Changing a minibinder against a bacterial DUF4143 protein

Our target was a bacterial DUF4143 domain-containing protein, possibly just one domain of it. The site was a largely hydrophobic surface formed by strands, adjoining helices and the C-terminal tail. Facing it was a three-helix binder of 64 residues.

Target sequence: MVYLHLRALCDGMTPKAGLHYWRTVAGREVDFVIEHGRRLLAFEVKHAANPTAFDIRNLLEFLDAYPETVRGVVVHGGNQIKWLHSKVVAVPWWWLDAS

Starting binder: MSKSDPPFTEEDNKRAAELAKKFREKYEKMSPEERRKAARRMLIILFSPNFKEAFFRFLAEIVQ

Computed backbone of the complex, before any changes:
């Protein structure tokens, strides 16, 4: 579900943004990486409605490993918008609904 | 371009939550095209070097 929305948004950018799957050096994974220009956004999708600072370890590791990453994004099933870290924001999935 | 935004405070998180509730109400009344335009803008804002300023300006614009 979220992948198809992100794909549509990336295809609509000028120039098109890249959409990738990415595994960290430590073997952890982030669900999606968007590349636009020389900058990255890293995304984790959570089913829970209330993500916490315990949910962002993979994003923090990605941010540390790839300095071109501007921000980590937790996409969740709730309605909250909040910052879990200075570079990690939690947003509802419907913010990125391209349907 | 700066790689760090100003820190988000607890007050900033409260403000964001309040605006998000109002934004959800507007979102539910938007056409599919309006929703897609808003989503595209949000993705651009997520890339913004001045995220905090761009984010709150965008939400305030949407909720009026």
């Amino acid at each position: 579900m979220v992948y198809l929305h992100l794909r549509a948004l990336c295809d609509g950018m000028t120039p098109k943004a890249g959409l990738h799957y990415w595994r960290t050096v430590a073997g952890r994974e982030v669900d999606f990486v968007i590349e636009h220009g020389r900058r990255l956004l890293a995304f984790e999708v959570k089913h829970a409605a209330n993500p916490t600072a315990f949910d962002i370890r993979n994003l923090l590791e990605f941010l540390d490993a790839y300095p071109e990453t501007v921000r980590g994004v937790v996409v969740h099933g709730g309605n909250q918008i909040k910052w879990l870290h200075s570079k990690v924001v939690a947003v509802p999935w419907w913010w990125l609904d391209a349907s | 371009m700066s790689k760090s935004d100003p820190p988000f405070t607890e007050e900033d998180n409260k403000r964001a939550a309040e605006l998000a509730k109002k934004f959800r109400e507007k979102y539910e009344k938007m056409s599919p095209e309006e929703r897609r335009k808003a989503a595209r803008r949000m993705l651009i804002i997520l890339f913004s070097p001045n995220f905090k300023e761009a984010f709150f300006r965008f939400l305030a614009e949407i909720v009026q």

All structures and outcomes were computed, so each change's effect was inferred rather than measured. Every step altered the best binder so far, which we will call the parent.

Step 1. We began with Asn13Tyr/Leu46Ala. In the first helix, Asn13 touched target Lys82 and hydrogen-bonded to the Trp83 backbone; in the second, Leu46 rested against target Leu41 and Val73. The pair appeared to impair predicted binding and was dropped. The tyrosine added packing on target Trp83, but the alanine no longer reached Val73, perhaps leaving a hydrophobic gap.

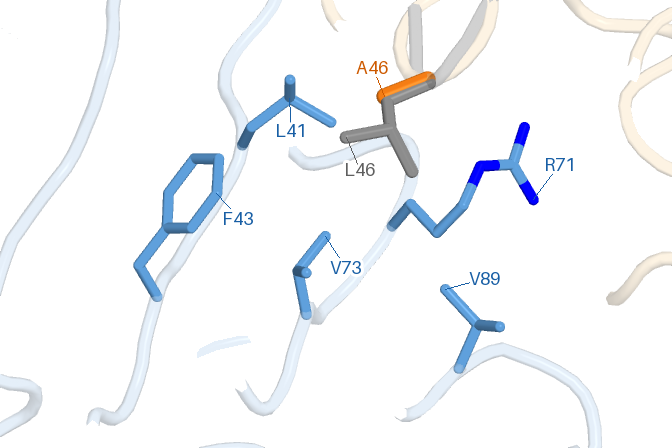
Leu46Ala near target Leu41, Arg71 and Val73, with the old side chain gray, the new one orange and target residues blue. Each close-up shows one of several predicted models, with close polar atoms joined by dashes; only those that persist from model to model count as bonds in the text.

Step 2. Next came Phe8Tyr/Ala38Asn. Phe8, in the binder's opening loop, touched only target Trp83, and Ala38 in the second helix had no lasting contact. Predicted binding went up, and this became the parent. Tyr8 extended along target Trp83, Leu84, His85 and Ser86, while Asn38 stayed clear. A ring with a polar tip plausibly suited that partly polar stretch, though the two changes were not separated.

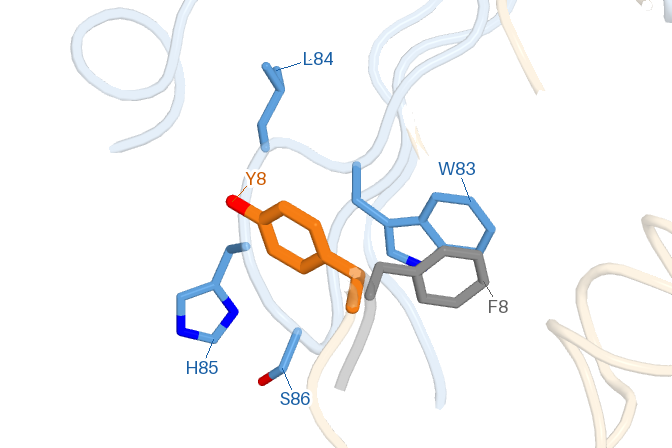
Phe8Tyr beside target Trp83, Leu84, His85 and Ser86.

Step 3. In Phe23Tyr/Phe58Trp, the first-helix Phe23 had lain against target Trp94 and Trp95, while the third-helix Phe58 had no steady partner. The computed affinity exceeded the parent's, and both changes were carried forward. Tyr23 retained both tryptophans, and Trp58 reached target Trp95. Fuller aromatic cover of this pair may have helped, but neither change could be credited alone.

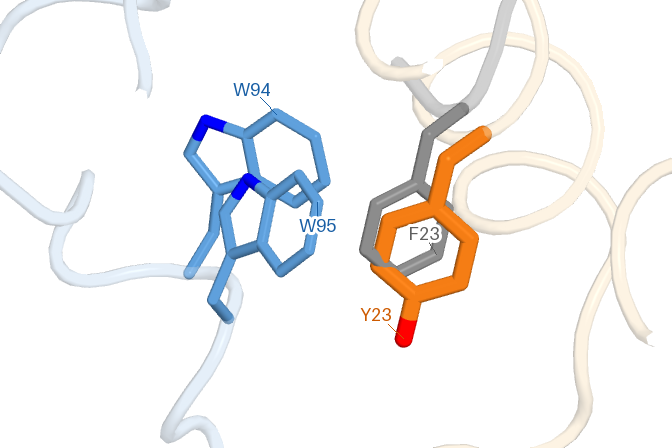
Phe23Tyr beside target Trp94 and Trp95.

Step 4. Arg24Leu/Arg36Met/Phe56Trp altered each helix. Arg24 had touched target Trp94, and Phe56 target Trp83; Arg36 had lain along target Ala98 and Ser99, hydrogen-bonding to the latter's backbone. All told, the variant was predicted to bind far more weakly and was discarded. Leu24 still met Trp94, but Trp56 lost its contact and Met36 kept only Ala98. Methionine cannot supply arginine's side-chain hydrogen bond, so a looser hold on the target's tail was one possible cause.

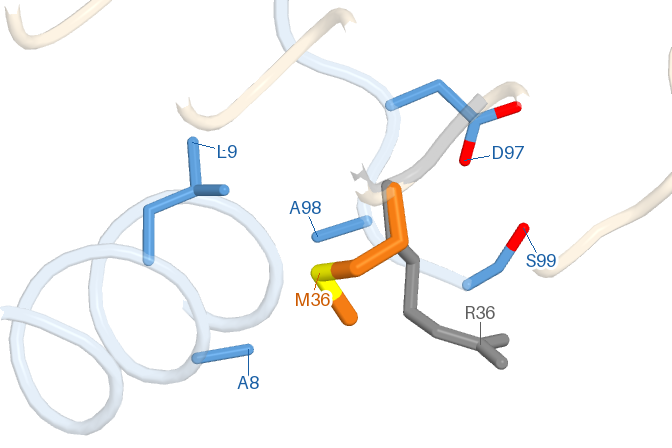
Arg36Met near target Asp97, Ala98 and Ser99.

Step 5. We then tried Arg36Pro/Phe47Tyr/Phe55Trp. Arg36 held the target's tail, Phe47 in the second helix sat among target Ile34, His36, Arg39, Leu40 and Leu41, and Phe55 in the third met target Ile81 and Trp95. With these changes in place, the modelled binder fell far short of the parent, which stayed. Trp55 kept its partners, and Tyr47 gained backbone hydrogen bonds but lost target Leu40. Pro36 gave up target Ser99, and binder Leu43 lost target Leu9 and Ile34. Proline may have disturbed the helix, or the hydroxyl crowded its pocket.

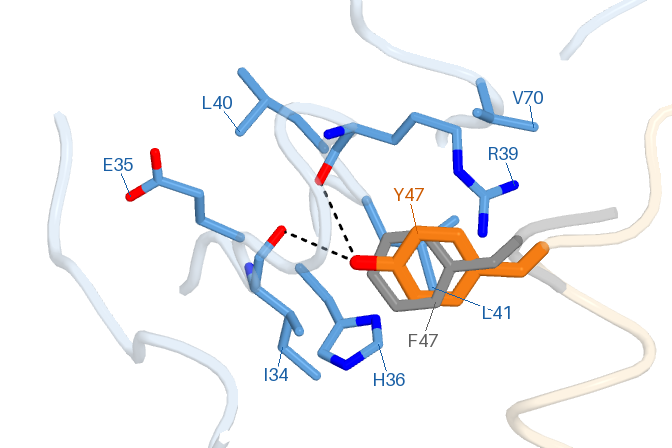
Phe47Tyr among target Ile34, His36, Arg39, Leu40 and Leu41.

Step 6. Arg24Leu/Phe51Arg replaced the arginine on target Trp94 and a third-helix ring lying against target Arg71, Trp83 and Val89. The pair appeared to impair predicted binding severely and was rejected. Leu24 kept its contact, whereas Arg51 only grazed target Arg71. Trading a well-packed ring for a positive charge near another arginine was a likely cost.

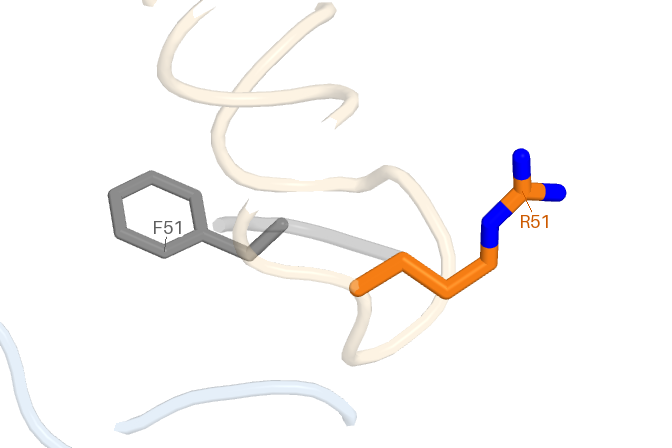
Phe51Arg, with the old binder laid onto the new pose.

Step 7. For Tyr8Phe/Tyr27Arg, recall that Tyr8 spanned target Trp83 through Ser86. Tyr27, in the first helix, touched target Trp94 and hydrogen-bonded to Asp97. Predicted binding was down, so the parent remained. Arg27 formed a salt bridge with target Asp97 and a hydrogen bond to the Trp94 backbone, but Phe8 retreated to Trp83 alone. The new polar contacts may not have repaid that loss.

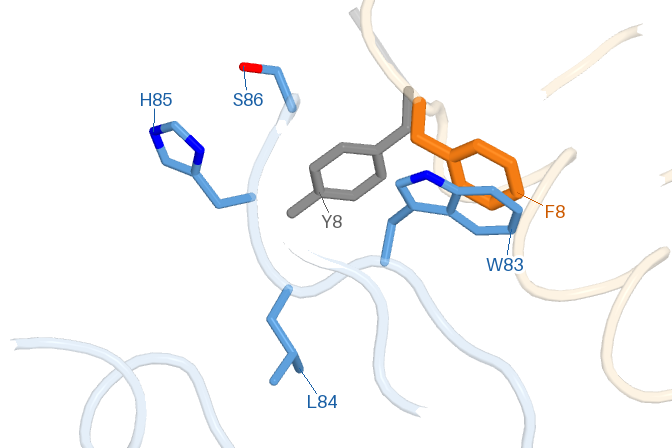
Tyr8Phe beside target Trp83, Leu84, His85 and Ser86.

Step 8. Ala20Val enlarged a first-helix residue that touched target Trp95. Its computed affinity trailed the parent's, and it was not kept. Valine reached target Ile81 and Trp94 as well, so lost contacts were not the explanation. A branched side chain may have fitted this space poorly, and valine also favors helices less than alanine.

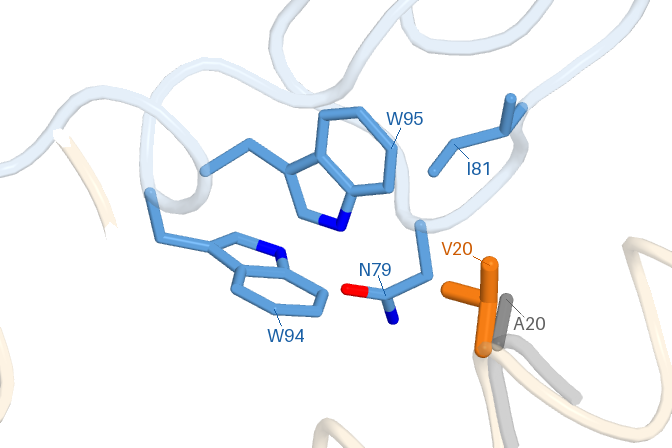
Ala20Val among target Ile81, Trp94 and Trp95.

Step 9. Tyr8Thr/Arg24Leu/Pro49Tyr replaced the tyrosine along target Trp83 through Ser86, the arginine on target Trp94, and a loop proline that just brushed target Arg39 and Arg71. Overall, the variant was expected to bind more weakly and was set aside. Tyr49 settled against target Arg39 and Val70, and Leu24 retained Trp94. Thr8 touched only Trp83, probably being too short to cover the rest.

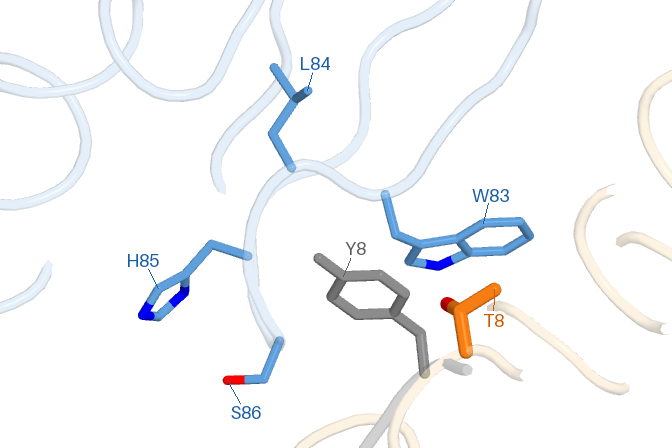
Tyr8Thr beside target Trp83, Leu84, His85 and Ser86.

Step 10. Then came Tyr8His/Pro32Tyr/Phe51His. Tyr8 covered its usual stretch, Pro32 in the second helix grazed target Ser99, and Phe51 met target Arg71, Trp83 and Val89. So altered, the binder was predicted to underperform the parent, which we retained. Tyr32 packed against Ser99, and both histidines made hydrogen bonds to the target. However, His8 lost Leu84 and Ser86, and His51 lost Val89, suggesting that smaller polar rings filled these places less well.

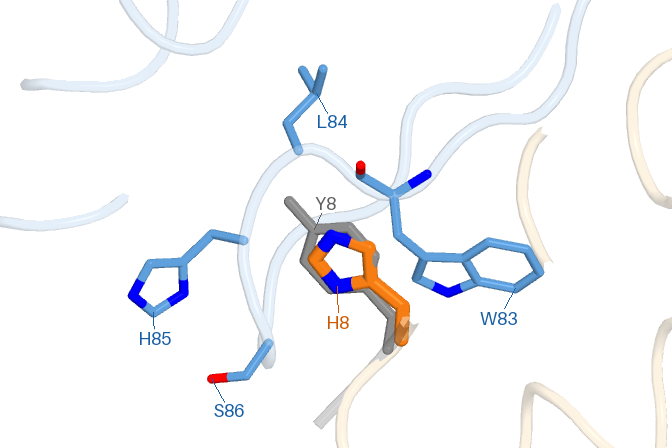
Tyr8His beside target Trp83, Leu84, His85 and Ser86.

Step 11. Ser48Asp lay in the loop after the second helix, where serine's backbone hydrogen-bonded to target Arg71. The change appeared to improve predicted binding and gave us a new parent. Asp48 made the same backbone bond and nothing more, so the contacts did not explain the gain. Its negative charge might have complemented the target's arginines, although no salt bridge appeared.

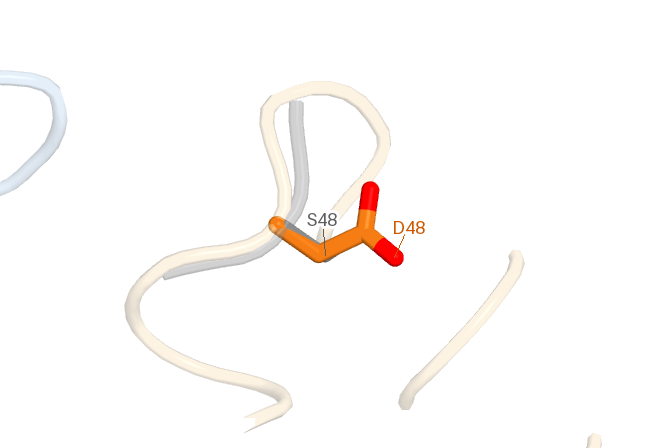
Ser48Asp in the binder's loop.

Step 12. Tyr8Pro changed only the residue spanning target Trp83 through Ser86. Computed binding went down, and tyrosine stayed. Proline kept target Trp83, His85 and Ser86 but missed Leu84. Like every other residue tried here, it covered less of the stretch than tyrosine, which may explain the result.

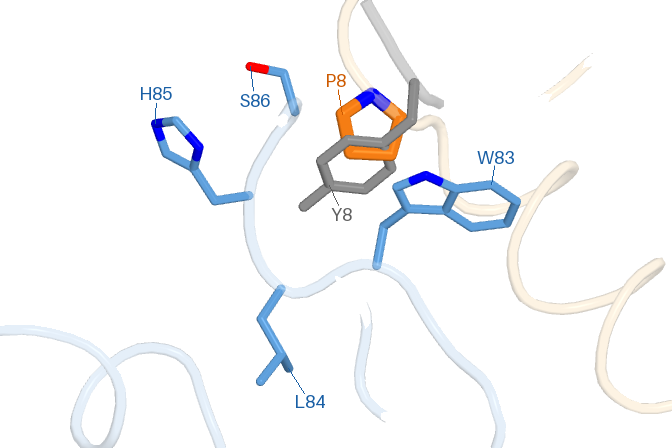
Tyr8Pro beside target Trp83, Leu84, His85 and Ser86.

Step 13. Met42Leu/Ile45Leu/Leu46Met rearranged the second helix. Met42 had touched target Val91, Trp95 and Leu96, Ile45 had no steady contact, and Leu46 had met target Leu41 and Val73. The predicted affinity surpassed the parent's, and all three were adopted. Leu42 released Val91, Met46 picked it up while keeping the earlier contacts, and Leu45 remained off the target. Flexible methionine may have fitted this hydrophobic strand surface better from position 46, though only the combination was tested.

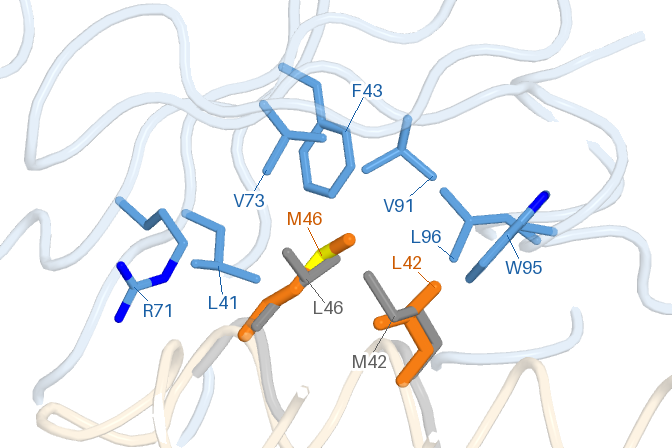
Leu46Met and Met42Leu near target Leu41, Val73, Val91, Trp95 and Leu96.

Step 14. Ala60Gly trimmed a third-helix residue with no lasting target contact. The variant was predicted to bind about as well as the parent and was not adopted. Glycine made no contact either, consistent with a position outside the interface.

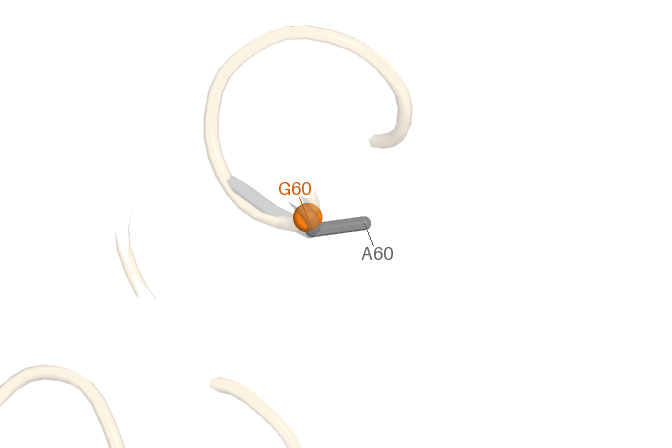
Ala60Gly in the binder's third helix.

Step 15. Ser4Glu altered the opening loop, where serine had no steady partner. With it in place, the modelled binder roughly matched the parent, which stayed. Glu4 formed a salt bridge with target Lys87, but such a pairing at the rim may gain little in competition with water.

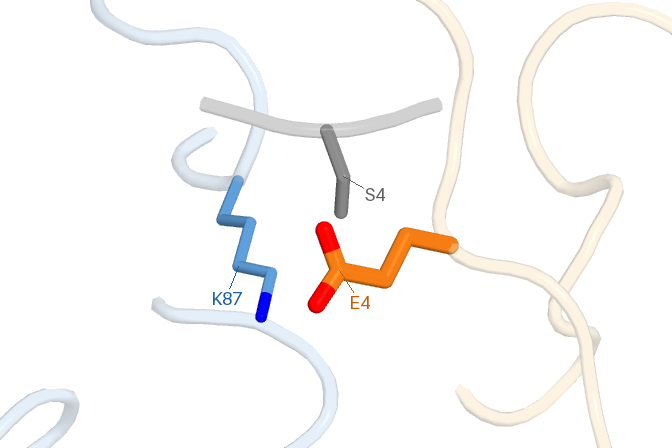
Ser4Glu near target Lys87, with the old binder laid onto the new pose.

Step 16. In Asn13His/Tyr23Val/Ala39Trp, Asn13 had met target Lys82 and the Trp83 backbone, Tyr23 target Trp94 and Trp95, and the second-helix Ala39 target Leu9 and Leu96. The changes appeared to impair predicted binding greatly and were dropped. His13 and Val23 kept their partners, and Trp39 added contacts with target Trp94, Trp95 and Asp97. Yet binder Tyr8 lost target Leu84 and His85, and binder Ala20 lost Trp95. The bulky tryptophan may have shifted the binder, and valine probably offered less surface than tyrosine.

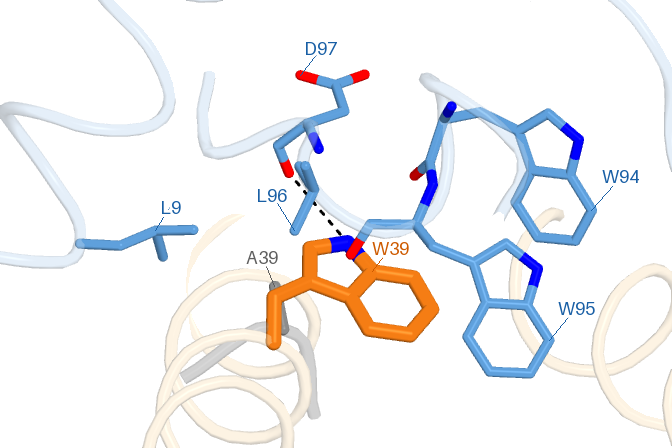
Ala39Trp among target Leu9, Trp94, Trp95, Leu96 and Asp97.

The best design was the one from step 13, carrying Phe8Tyr/Phe23Tyr/Ala38Asn/Met42Leu/Ile45Leu/Leu46Met/Ser48Asp/Phe58Trp. It was predicted to bind far better than the start, with a confidently modelled interface.

Final binder: MSKSDPPYTEEDNKRAAELAKKYREKYEKMSPEERRKNARRLLILMFDPNFKEAFFRWLAEIVQ

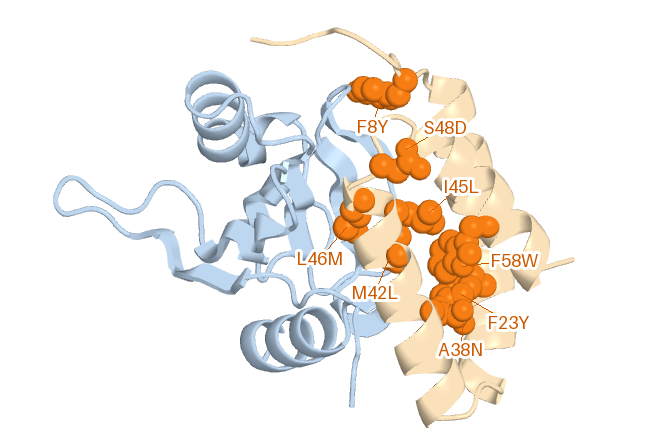
The final complex, with the target pale blue, the binder pale orange and side chains that differ from the start as orange spheres.

So what did this target want? The predictions favored aromatic and hydrophobic cover: binder Tyr8 along target Trp83 through Ser86, Tyr23 on target Trp94 and Trp95, Phe47 beside target Ile34 and Leu41, and Phe51 against target Arg71, Trp83 and Val89. Binder Leu42, Leu43 and Met46 supplied aliphatic packing between the target's helices and strands. At the edges, the predictions favored arginine at binder position 36, holding the target's tail, and aspartate at 48.

They argued against less coverage at binder position 8 and valine in place of Ala20. More tentatively, since these changes came in groups, they disfavored bulk at 39, alanine at 46, polar residues at 51 and loss of Arg36. Extra contacts alone, even salt bridges, did not ensure better predicted binding.